# Mutating a minibinder against a glycosyltransferase-like domain

The target is a glycosyltransferase subfamily 4-like N-terminal domain-containing protein from the Parcubacteria group.

Target sequence: MKIAIFHDYFRVMGGAEKLVLIMAKNLNADIVTSEINPEILKDEEFKDINIIPLGKLSKFSHLLPNICMKRFSKCDFSNKYKLFIFSGNFSIYAAEKHKPNIWYCHTPLRGLYDLKNEK

Starting binder sequence: QFAFFRIILDLFDDDDEEVKKEFEEMYKEVRERVRKLGDDPEKKEKVVVDALIEFAKKALKKIEEEEEKKKKN

Backbone model:
């Protein structure tokens, strides 16, 4: 695979998760994610997609941001892919080690692009 | 509303002005298409994702072309 898509987590199949699958299929990309609910892997939509979880499914959702930030900050796939796509607000913590990259932010982050557009 | 679409590129190093310019052109085109769509967030998000897919394909092609040039040296 030449492209990896880093998505925060796959706990349920929401709108963002469906879009990540569309991107992965169209780009022939692998998916790297903090955690994945094993019940989701039974879905036929994942059949031909390589998904790499960074850790086990968390029991307590209020800890999820800290767990995601730590996992993405520590992982290193820089030698396995040529282009990285980040989906979501926590996967971006991998950006320092994974270049070149594109960040698709479902929710705008203050202090970067929004501040430039306000001027 | 443009709240569902933000891209921050870290594709550019000092030598990739062409890729940076292609991104800026894509971004302007997507912004205009999204503005012409009314209050339909699904249509807006589809436009954004389709453009992101196409841009990623172009970026990968350029990365591979640069690697090919380096191998010939």
């Amino acid at each position: 695979m030449k492209i990896a898509i880093f998505h925060d987590y796959f706990r349920v199949m929401g709108g963002a998760e469906k879009l990540v699958l569309i991107m992965a299929k169209n780009l022939n990309a692998d998916i790297v994610t903090s955690e994945i609910n094993p019940e989701i892997l039974k879905d036929e939509e994942f059949k031909d997609i390589n998904i790499i979880p960074l850790g086990k499914l968390s029991k307590f959702s209020h800890l999820l941001p800290n767990i995601c930030m730590k996992r993405f900050s520590k992982c290193d796939f820089s030698n396995k892919y040529k282009l990285f796509i980040f989906s979501g607000n926590f996967s971006i913590y991998a950006a320092e080690k994974h270049k070149p990259n594109i960040w698709y932010c479902h929710t705008p982050l203050r202090g970067l692009y929004d501040l430039k557009n306000e001027k | 509303q443009f709240a569902f679409f933000r891209i921050i590129l870290d594709l550019f190093d000092d030598d990739d002005e062409e890729v940076k310019k292609e991104f800026e052109e894509m971004y302007k085109e997507v912004r205009e298409r999204v503005r012409k769509l009314g209050d339909d967030p699904e249509k807006k998000e589809k436009v954004v994702v389709d453009a992101l897919i196409e841009f990623a394909k172009k970026a990968l092609k350029k990365i591979e072309e640069e690697e090919e040039k380096k191998k010939k040296n």

All structures here are computed, and each mutation's effect is inferred from the predicted interface rather than measured.

## Arginine 6 to lysine, leucine 9 to glycine, leucine 52 to tryptophan

What follows from these mutations in the binder's strand and second helix?

The modelled interaction gets weaker. Trp52 trades target Met23 for Ile102 and Trp103, while binder residues 6 and 8 lose their backbone hydrogen bonds to target Cys105 and Trp103. Flexible glycine or bulky tryptophan may disturb this strand pairing. The starting sequence remains the working design.

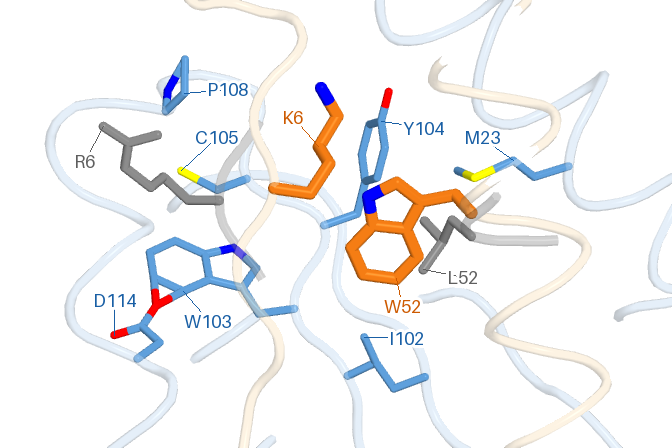
Arginine 6 to lysine and leucine 52 to tryptophan near target Met23 and Ile102 to Cys105, with old side chains gray, new ones orange and target residues blue. Only one of the repeated predictions is pictured each time, with dashes for its possible hydrogen bonds; the description keeps to bonds found in a majority of the models.

## Arginine 6 to lysine, glutamate 45 to alanine

What if the strand's lysine accompanies a smaller helix residue?

Predicted binding is about the same, and neither mutation is kept. Lys6 rests against target Trp103, and Ala45 only grazes target Leu19. Binder residues 6, 8 and 10 lose backbone hydrogen bonds, so the contacts do not readily explain the tie.

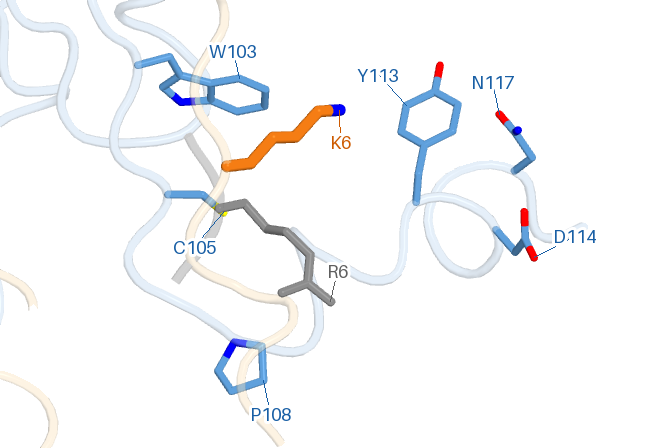
Arginine 6 to lysine, with target Trp103, Cys105 and Pro108.

## Phenylalanine 4 to lysine, phenylalanine 5 to methionine, isoleucine 8 to phenylalanine

How does this reworking of the N-terminal loop and strand fare?

The prediction hardly moves, so the working design stands. Lys4 gains a hydrogen bond to the backbone of target Arg110, perhaps offsetting Met5's looser contact with target Tyr104 and Phe8's lost backbone bond to target Trp103.

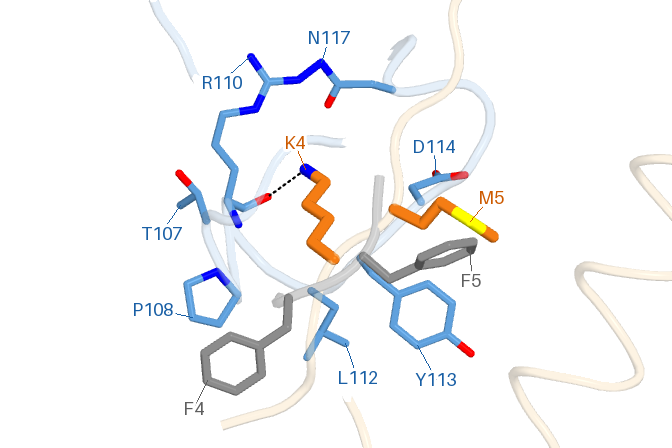
Phenylalanine 4 to lysine and phenylalanine 5 to methionine, with target Pro108 and Arg110.

## Isoleucine 7 to tryptophan, leucine 11 to methionine

Do these hydrophobic swaps in and just after the strand matter?

Predicted binding stays level, and both are dropped. Trp7, like isoleucine, only brushes target Trp103, while residue 11 exchanges target Pro100 for Asn101.

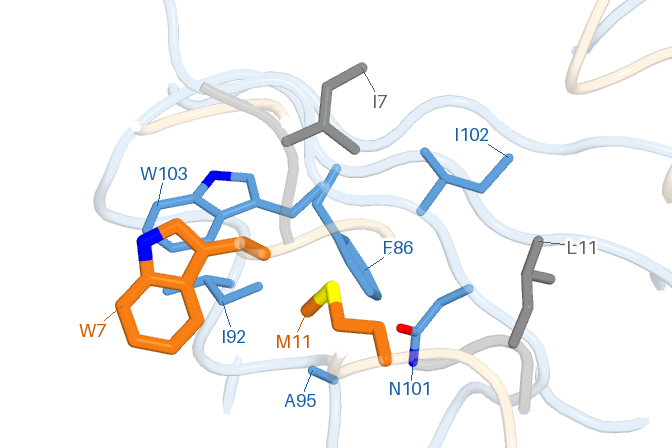
Isoleucine 7 to tryptophan and leucine 11 to methionine near target Asn101 to Trp103, with the old binder laid onto the new pose.

## Isoleucine 7 to methionine, aspartate 10 to glutamine

What happens when the strand gives up a negative charge?

This design is predicted to bind better and becomes the working design. Gln10 forgoes aspartate's salt bridge to target Lys99, but keeps the backbone bond to target Asn101 and adds another hydrogen bond there, which its longer amide side chain may make possible. Binder Phe12 now meets Lys99. Met7 makes little contact, though its contribution cannot be separated.

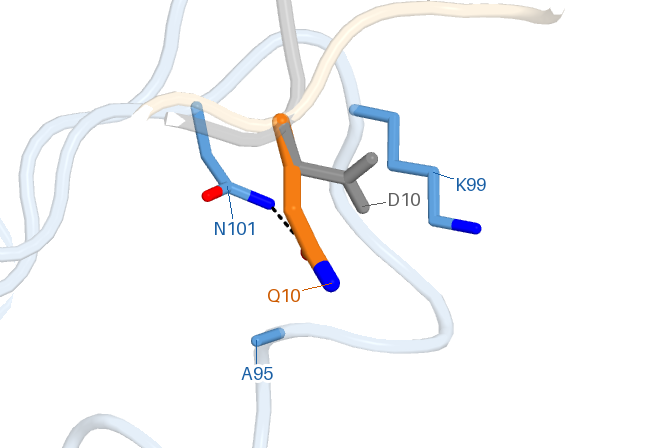
Aspartate 10 to glutamine, with target Ala95, Lys99 and Asn101.

## Alanine 3 to phenylalanine, phenylalanine 4 to glutamate, alanine 59 to valine

How do these loop and second-helix mutations compare?

Together they are predicted to boost binding, and all join the working design. Residue 4 exchanges contact with target Pro108 for a backbone hydrogen bond to Thr107, and binder Phe5 settles against target His106. Phe3 touches the target only lightly. Val59 leans on target Leu83, which alanine scarcely reached, plausibly filling a hydrophobic gap.

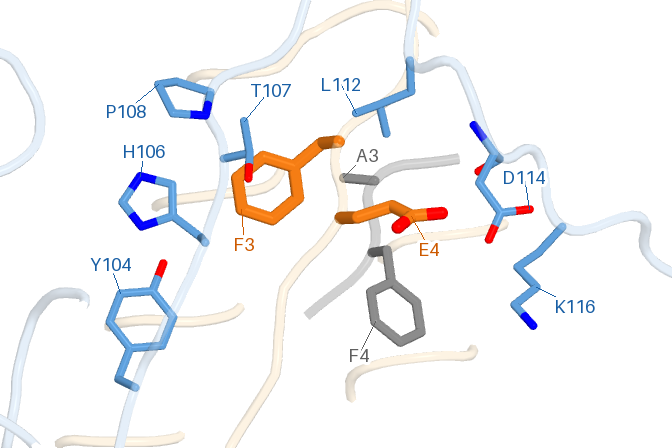
Alanine 3 to phenylalanine and phenylalanine 4 to glutamate, with target His106, Thr107 and Pro108.

## Glutamine 1 to tryptophan, glutamate 4 to lysine, alanine 56 to methionine

What do a charge reversal in the loop and two larger side chains bring?

The design falls far behind in the prediction and is discarded. Trp1 finds no lasting partner, and Lys4 loses the bond to target Thr107. Met56 reaches beyond target Leu27 to Met23 and Ile85, but the binder shifts and loses backbone bonds to target Cys105 and Asn101. The longer helix side chain may be levering it out of place.

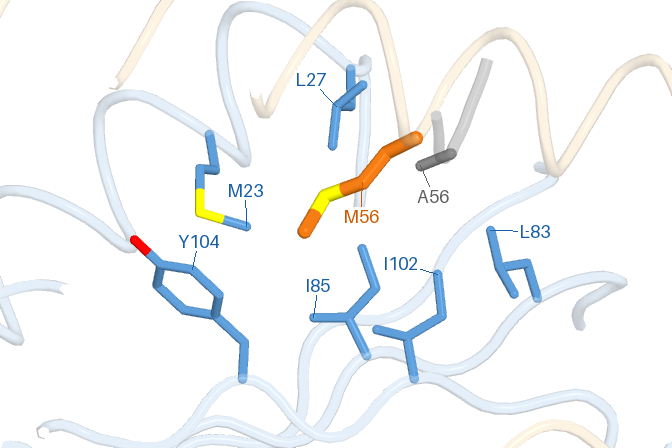
Alanine 56 to methionine, with target Met23, Leu27 and Ile85.

## Leucine 11 to glutamate, isoleucine 53 to aspartate

How are acids after the strand and in the second helix received?

The binder is predicted to bind much more weakly, so neither stays. Glu11 gains a salt bridge to target Lys99. Asp53 hydrogen-bonds to target Asn26 and still meets Leu27, but loses isoleucine's contact with Met23. Placing a charge against this hydrophobic patch probably costs more than the new bonds repay.

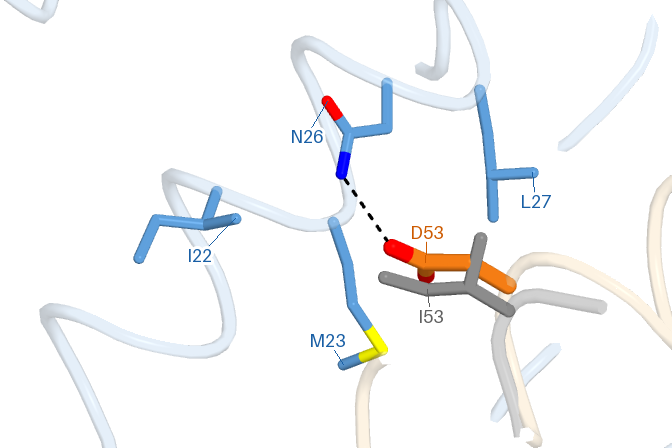
Isoleucine 53 to aspartate, with target Met23, Asn26 and Leu27.

## Phenylalanine 2 to isoleucine, phenylalanine 3 to alanine, glutamate 4 to leucine

What comes of making this stretch of loop aliphatic?

It is predicted to diminish binding and is not adopted. Ile2 loses target Leu112, Ala3 remains peripheral, and Leu4 lacks the backbone bond to target Thr107. That bond needs no particular side-chain group, so the loop's shape has probably changed.

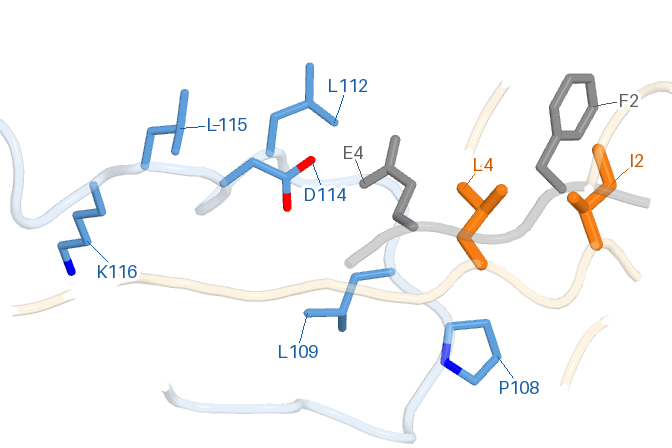
Phenylalanine 2 to isoleucine and glutamate 4 to leucine, with target Pro108 and Leu112.

## Arginine 6 to phenylalanine, phenylalanine 12 to leucine, lysine 57 to asparagine

What is the net effect across the strand, following loop and second helix?

The modelled interaction is essentially unchanged, and the working design stays. Phe6 preserves the backbone bond to target Cys105 and lays its ring against Trp103 and Pro108. That may balance the shorter Leu12 and Asn57 drawing back from target Pro100 and Leu27, respectively.

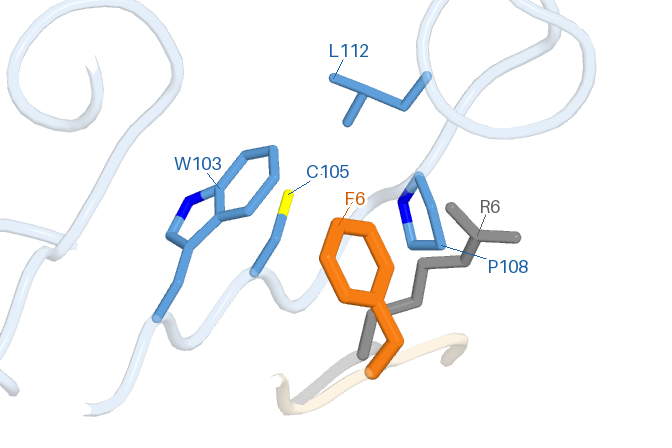
Arginine 6 to phenylalanine, with target Trp103, Cys105 and Pro108.

## Phenylalanine 23 to tyrosine, leucine 52 to tyrosine

How does a tyrosine in each helix perform?

The pair is predicted to bind far worse and is dropped. Binder Tyr23 loses a faint contact with target Ile102. Tyr52 also leaves Ile102, reaching target Leu19 and His106 and making a backbone hydrogen bond with Tyr104. Its polar-tipped ring may fit this hydrophobic site less well than leucine.

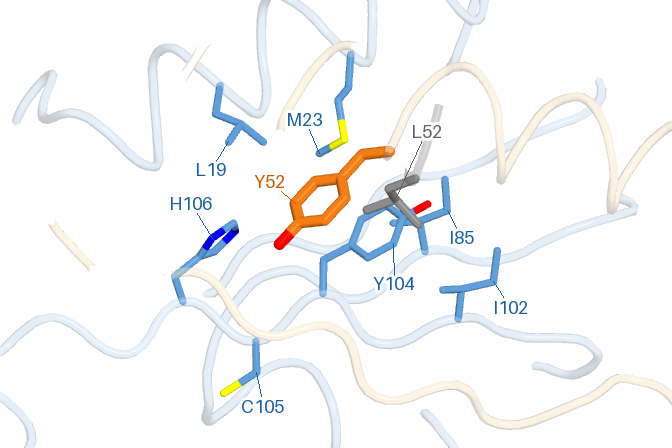
Leucine 52 to tyrosine, with target Leu19, Met23, Ile102, Tyr104 and His106.

## Valine 48 to aspartate, alanine 56 to methionine

What do an acid and a longer side chain do along the second helix?

The modelled interaction gets much weaker, and both are rejected. Charged Asp48 abandons the ring of target Tyr104, which valine covered. Met56 again extends to target Met23 and Ile85, and again the binder moves, suggesting crowding, though either mutation could be costly.

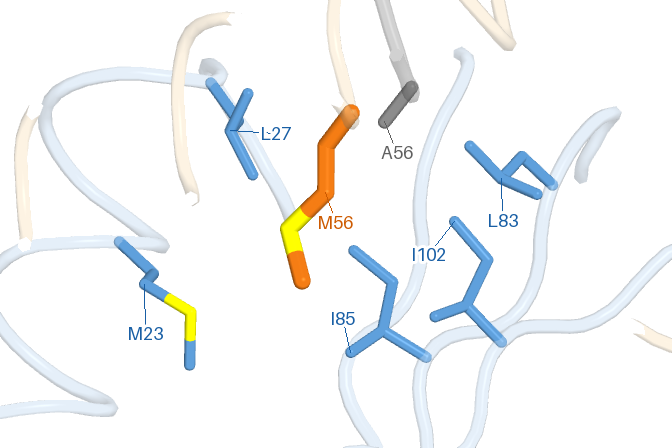
Alanine 56 to methionine, with target Met23, Leu27, Ile85 and Ile102.

## Phenylalanine 2 to glutamate, phenylalanine 12 to leucine

What happens without these two loop aromatics?

Predicted binding holds steady, and the working design is unchanged. Glu2 lets go of target Leu112, and Leu12 keeps target Lys99 but not Pro100. Neither ring appears essential.

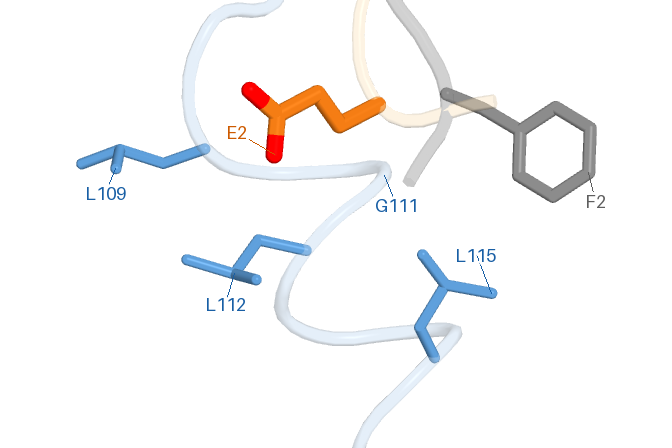
Phenylalanine 2 to glutamate, with target Leu109 and Leu112.

## Glutamate 4 to methionine, valine 49 to asparagine

What if the loop loses polarity while the second helix gains it?

This design comes out behind in the prediction and is set aside. Met4 loses the bond to target Thr107 and finds no replacement. Asn49 retains target Leu19 and Met23 but not Tyr104, and its amide is probably a poor match for these largely nonpolar neighbors.

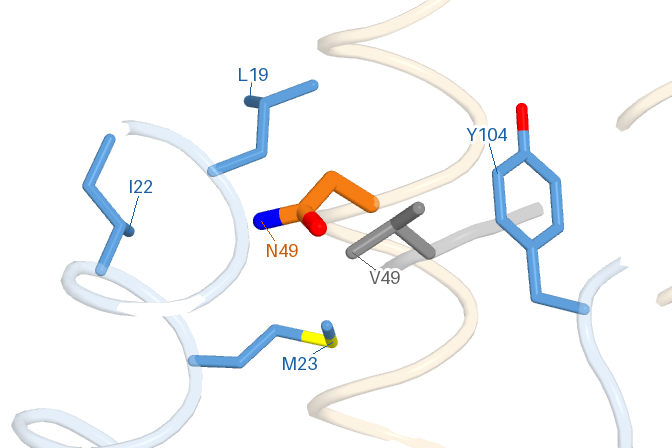
Valine 49 to asparagine, with target Leu19, Met23 and Tyr104.

## Glutamine 1 to asparagine, phenylalanine 2 to proline, glutamate 4 to serine

How do smaller residues at the N-terminus fare?

They make no clear difference to predicted binding and are not kept. Asn1 and Pro2 lose touch with the target, but Ser4 preserves the backbone bond to target Thr107 and adds another hydrogen bond to it. Position 4 seems not to need a charge.

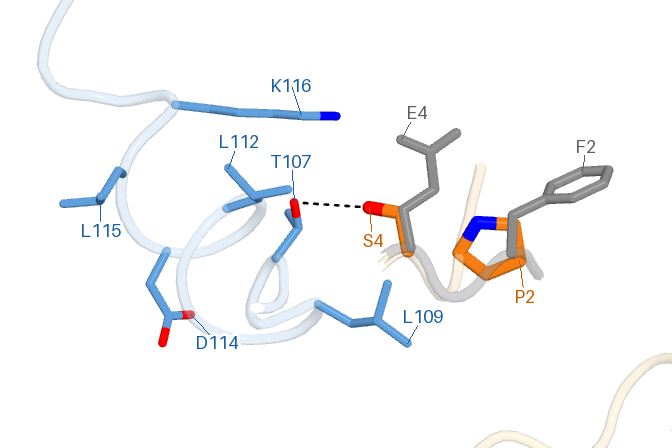
Phenylalanine 2 to proline and glutamate 4 to serine, with target Thr107 and Leu112.

## Phenylalanine 3 to tryptophan, leucine 9 to tyrosine, glutamine 10 to lysine

What do larger rings and a positive charge do in the loop and strand?

The design is predicted to bind worse and goes no further. Trp3 and Tyr9 gain target Pro108 and Ala95, respectively, but Lys10 loses glutamine's hydrogen bonds to target Asn101. The binder shifts, also losing backbone bonds to target Cys105 and Thr107. Repulsion from target Lys99 may contribute.

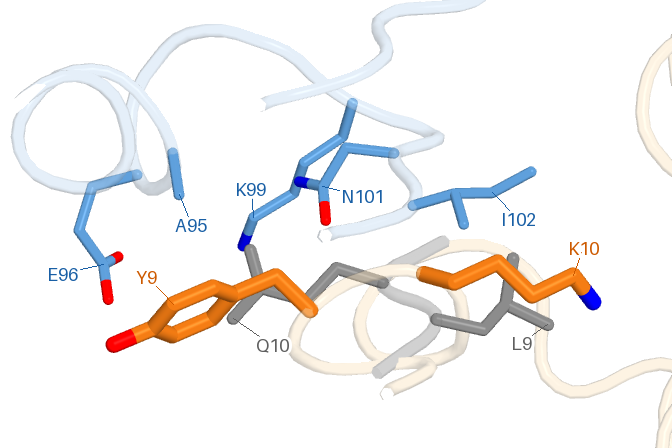
Leucine 9 to tyrosine and glutamine 10 to lysine, with target Ala95, Lys99 and Asn101.

## Leucine 52 to phenylalanine, alanine 56 to valine

What does extra hydrophobic bulk in the middle of the second helix achieve?

It is predicted to diminish binding, so the working design remains. Both residues keep their partners and add target Ile85, yet the binder is displaced and loses hydrogen bonds to target Asn101 and Thr107. Overfilling beneath the helix may pull the strand out of line.

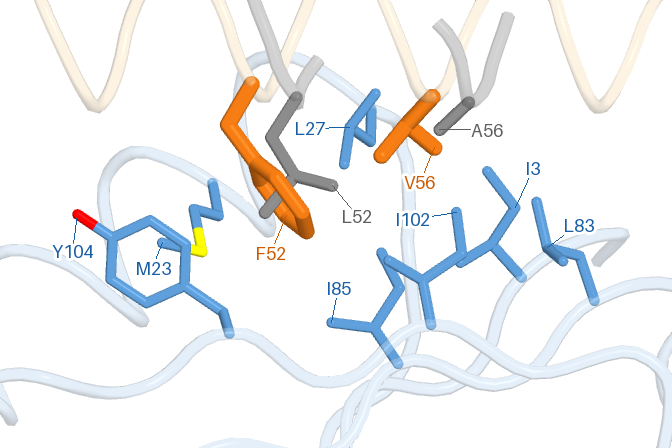
Leucine 52 to phenylalanine and alanine 56 to valine, with target Met23, Leu27, Ile85 and Ile102.

## Methionine 7 to proline, phenylalanine 55 to methionine

How do these strand and second-helix replacements turn out?

Predicted binding is far weaker, and neither is retained. Pro7 makes little contact, like methionine, but neighboring backbone bonds to target Cys105 and Thr107 vanish, consistent with proline distorting a strand. Met55 also loses the contact that phenylalanine made with target Ile102.

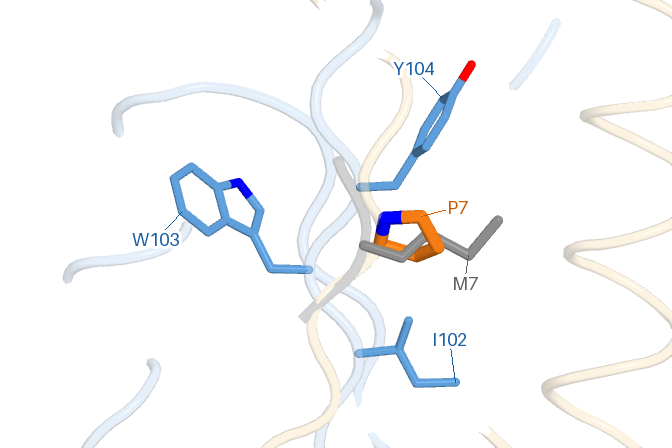
Methionine 7 to proline, with target Ile102, Trp103 and Tyr104.

## Glutamate 45 to alanine, lysine 46 to leucine

What happens when two neighboring charges leave the second helix?

The binder is predicted to bind more tightly, and this becomes the working design. Ala45 gives up a hydrogen bond to target His106 but stays against Leu19. Leu46 skims target Leu19 and Ile22, where lysine had no steady contact, and binder Met7 closes against target Tyr104. A less polar surface probably suits this patch, though neither mutation is tested alone.

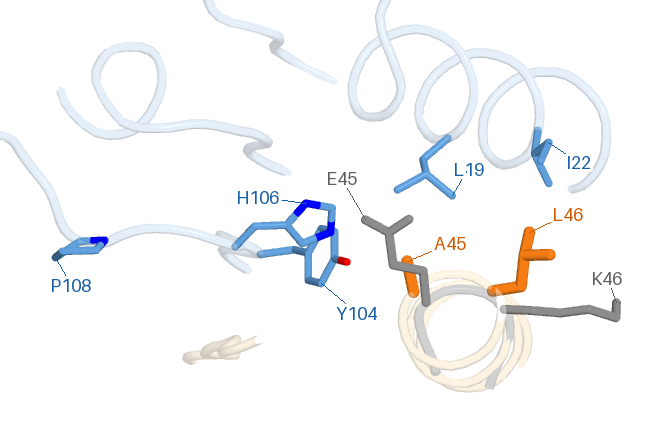
Glutamate 45 to alanine and lysine 46 to leucine, with target Leu19, Ile22 and His106.

## What this target wants from a binder

The best design carries Phe3, Glu4, Met7, Gln10, Ala45, Leu46 and Val59. It is predicted to bind far better than the starting binder, with a confidently modelled interface.

Final binder sequence: QFFEFRMILQLFDDDDEEVKKEFEEMYKEVRERVRKLGDDPEKKALVVVDALIEFAKKVLKKIEEEEEKKKKN

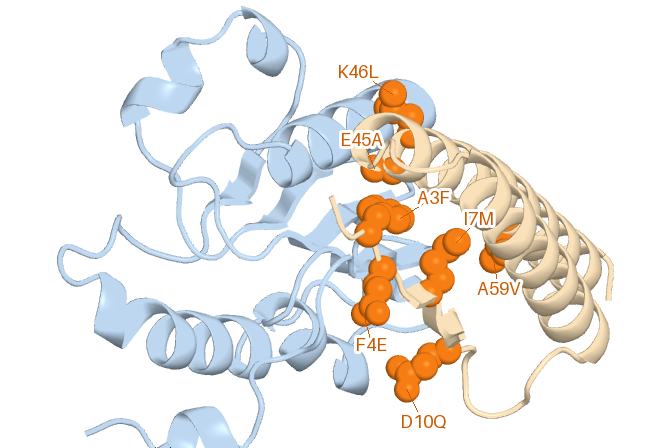
The whole final complex, with the target pale blue, the binder pale orange and side chains that differ from the start as orange spheres.

The predictions favor a binder strand whose residues 6, 8 and 10 pair through their backbones with target Cys105, Trp103 and Asn101. Glutamine suits position 10, while position 6 accepts arginine or phenylalanine. The flanking loops are more tolerant: positions 1, 2 and 12 can vary, and glutamate or serine serves at 4, although its bond to target Thr107 is not evident in the final model.

They also favor a closely fitted hydrophobic helix face. Binder Val48, Val49, Leu52, Ile53, Phe55 and Ala56 cover target Leu19, Met23, Leu27, Ile102 and Tyr104, with nonpolar residues at 45 and 46 on one side and Val59 against target Leu83 on the other. Farther along, binder Leu60 and Ile63 lie against target Lys82, and Glu64 and Glu67 supply salt bridges in the target's Lys2 and Lys82 patch, though none of these four is varied.

Because the mutations come in groups, individual blame is uncertain, but the predictions argue against aromatics at binder position 52, anything larger than alanine at 56, polar residues at 48, 49 or 53, and glycine or proline in the strand. Added contacts tend not to help when they come with a loss of strand pairing.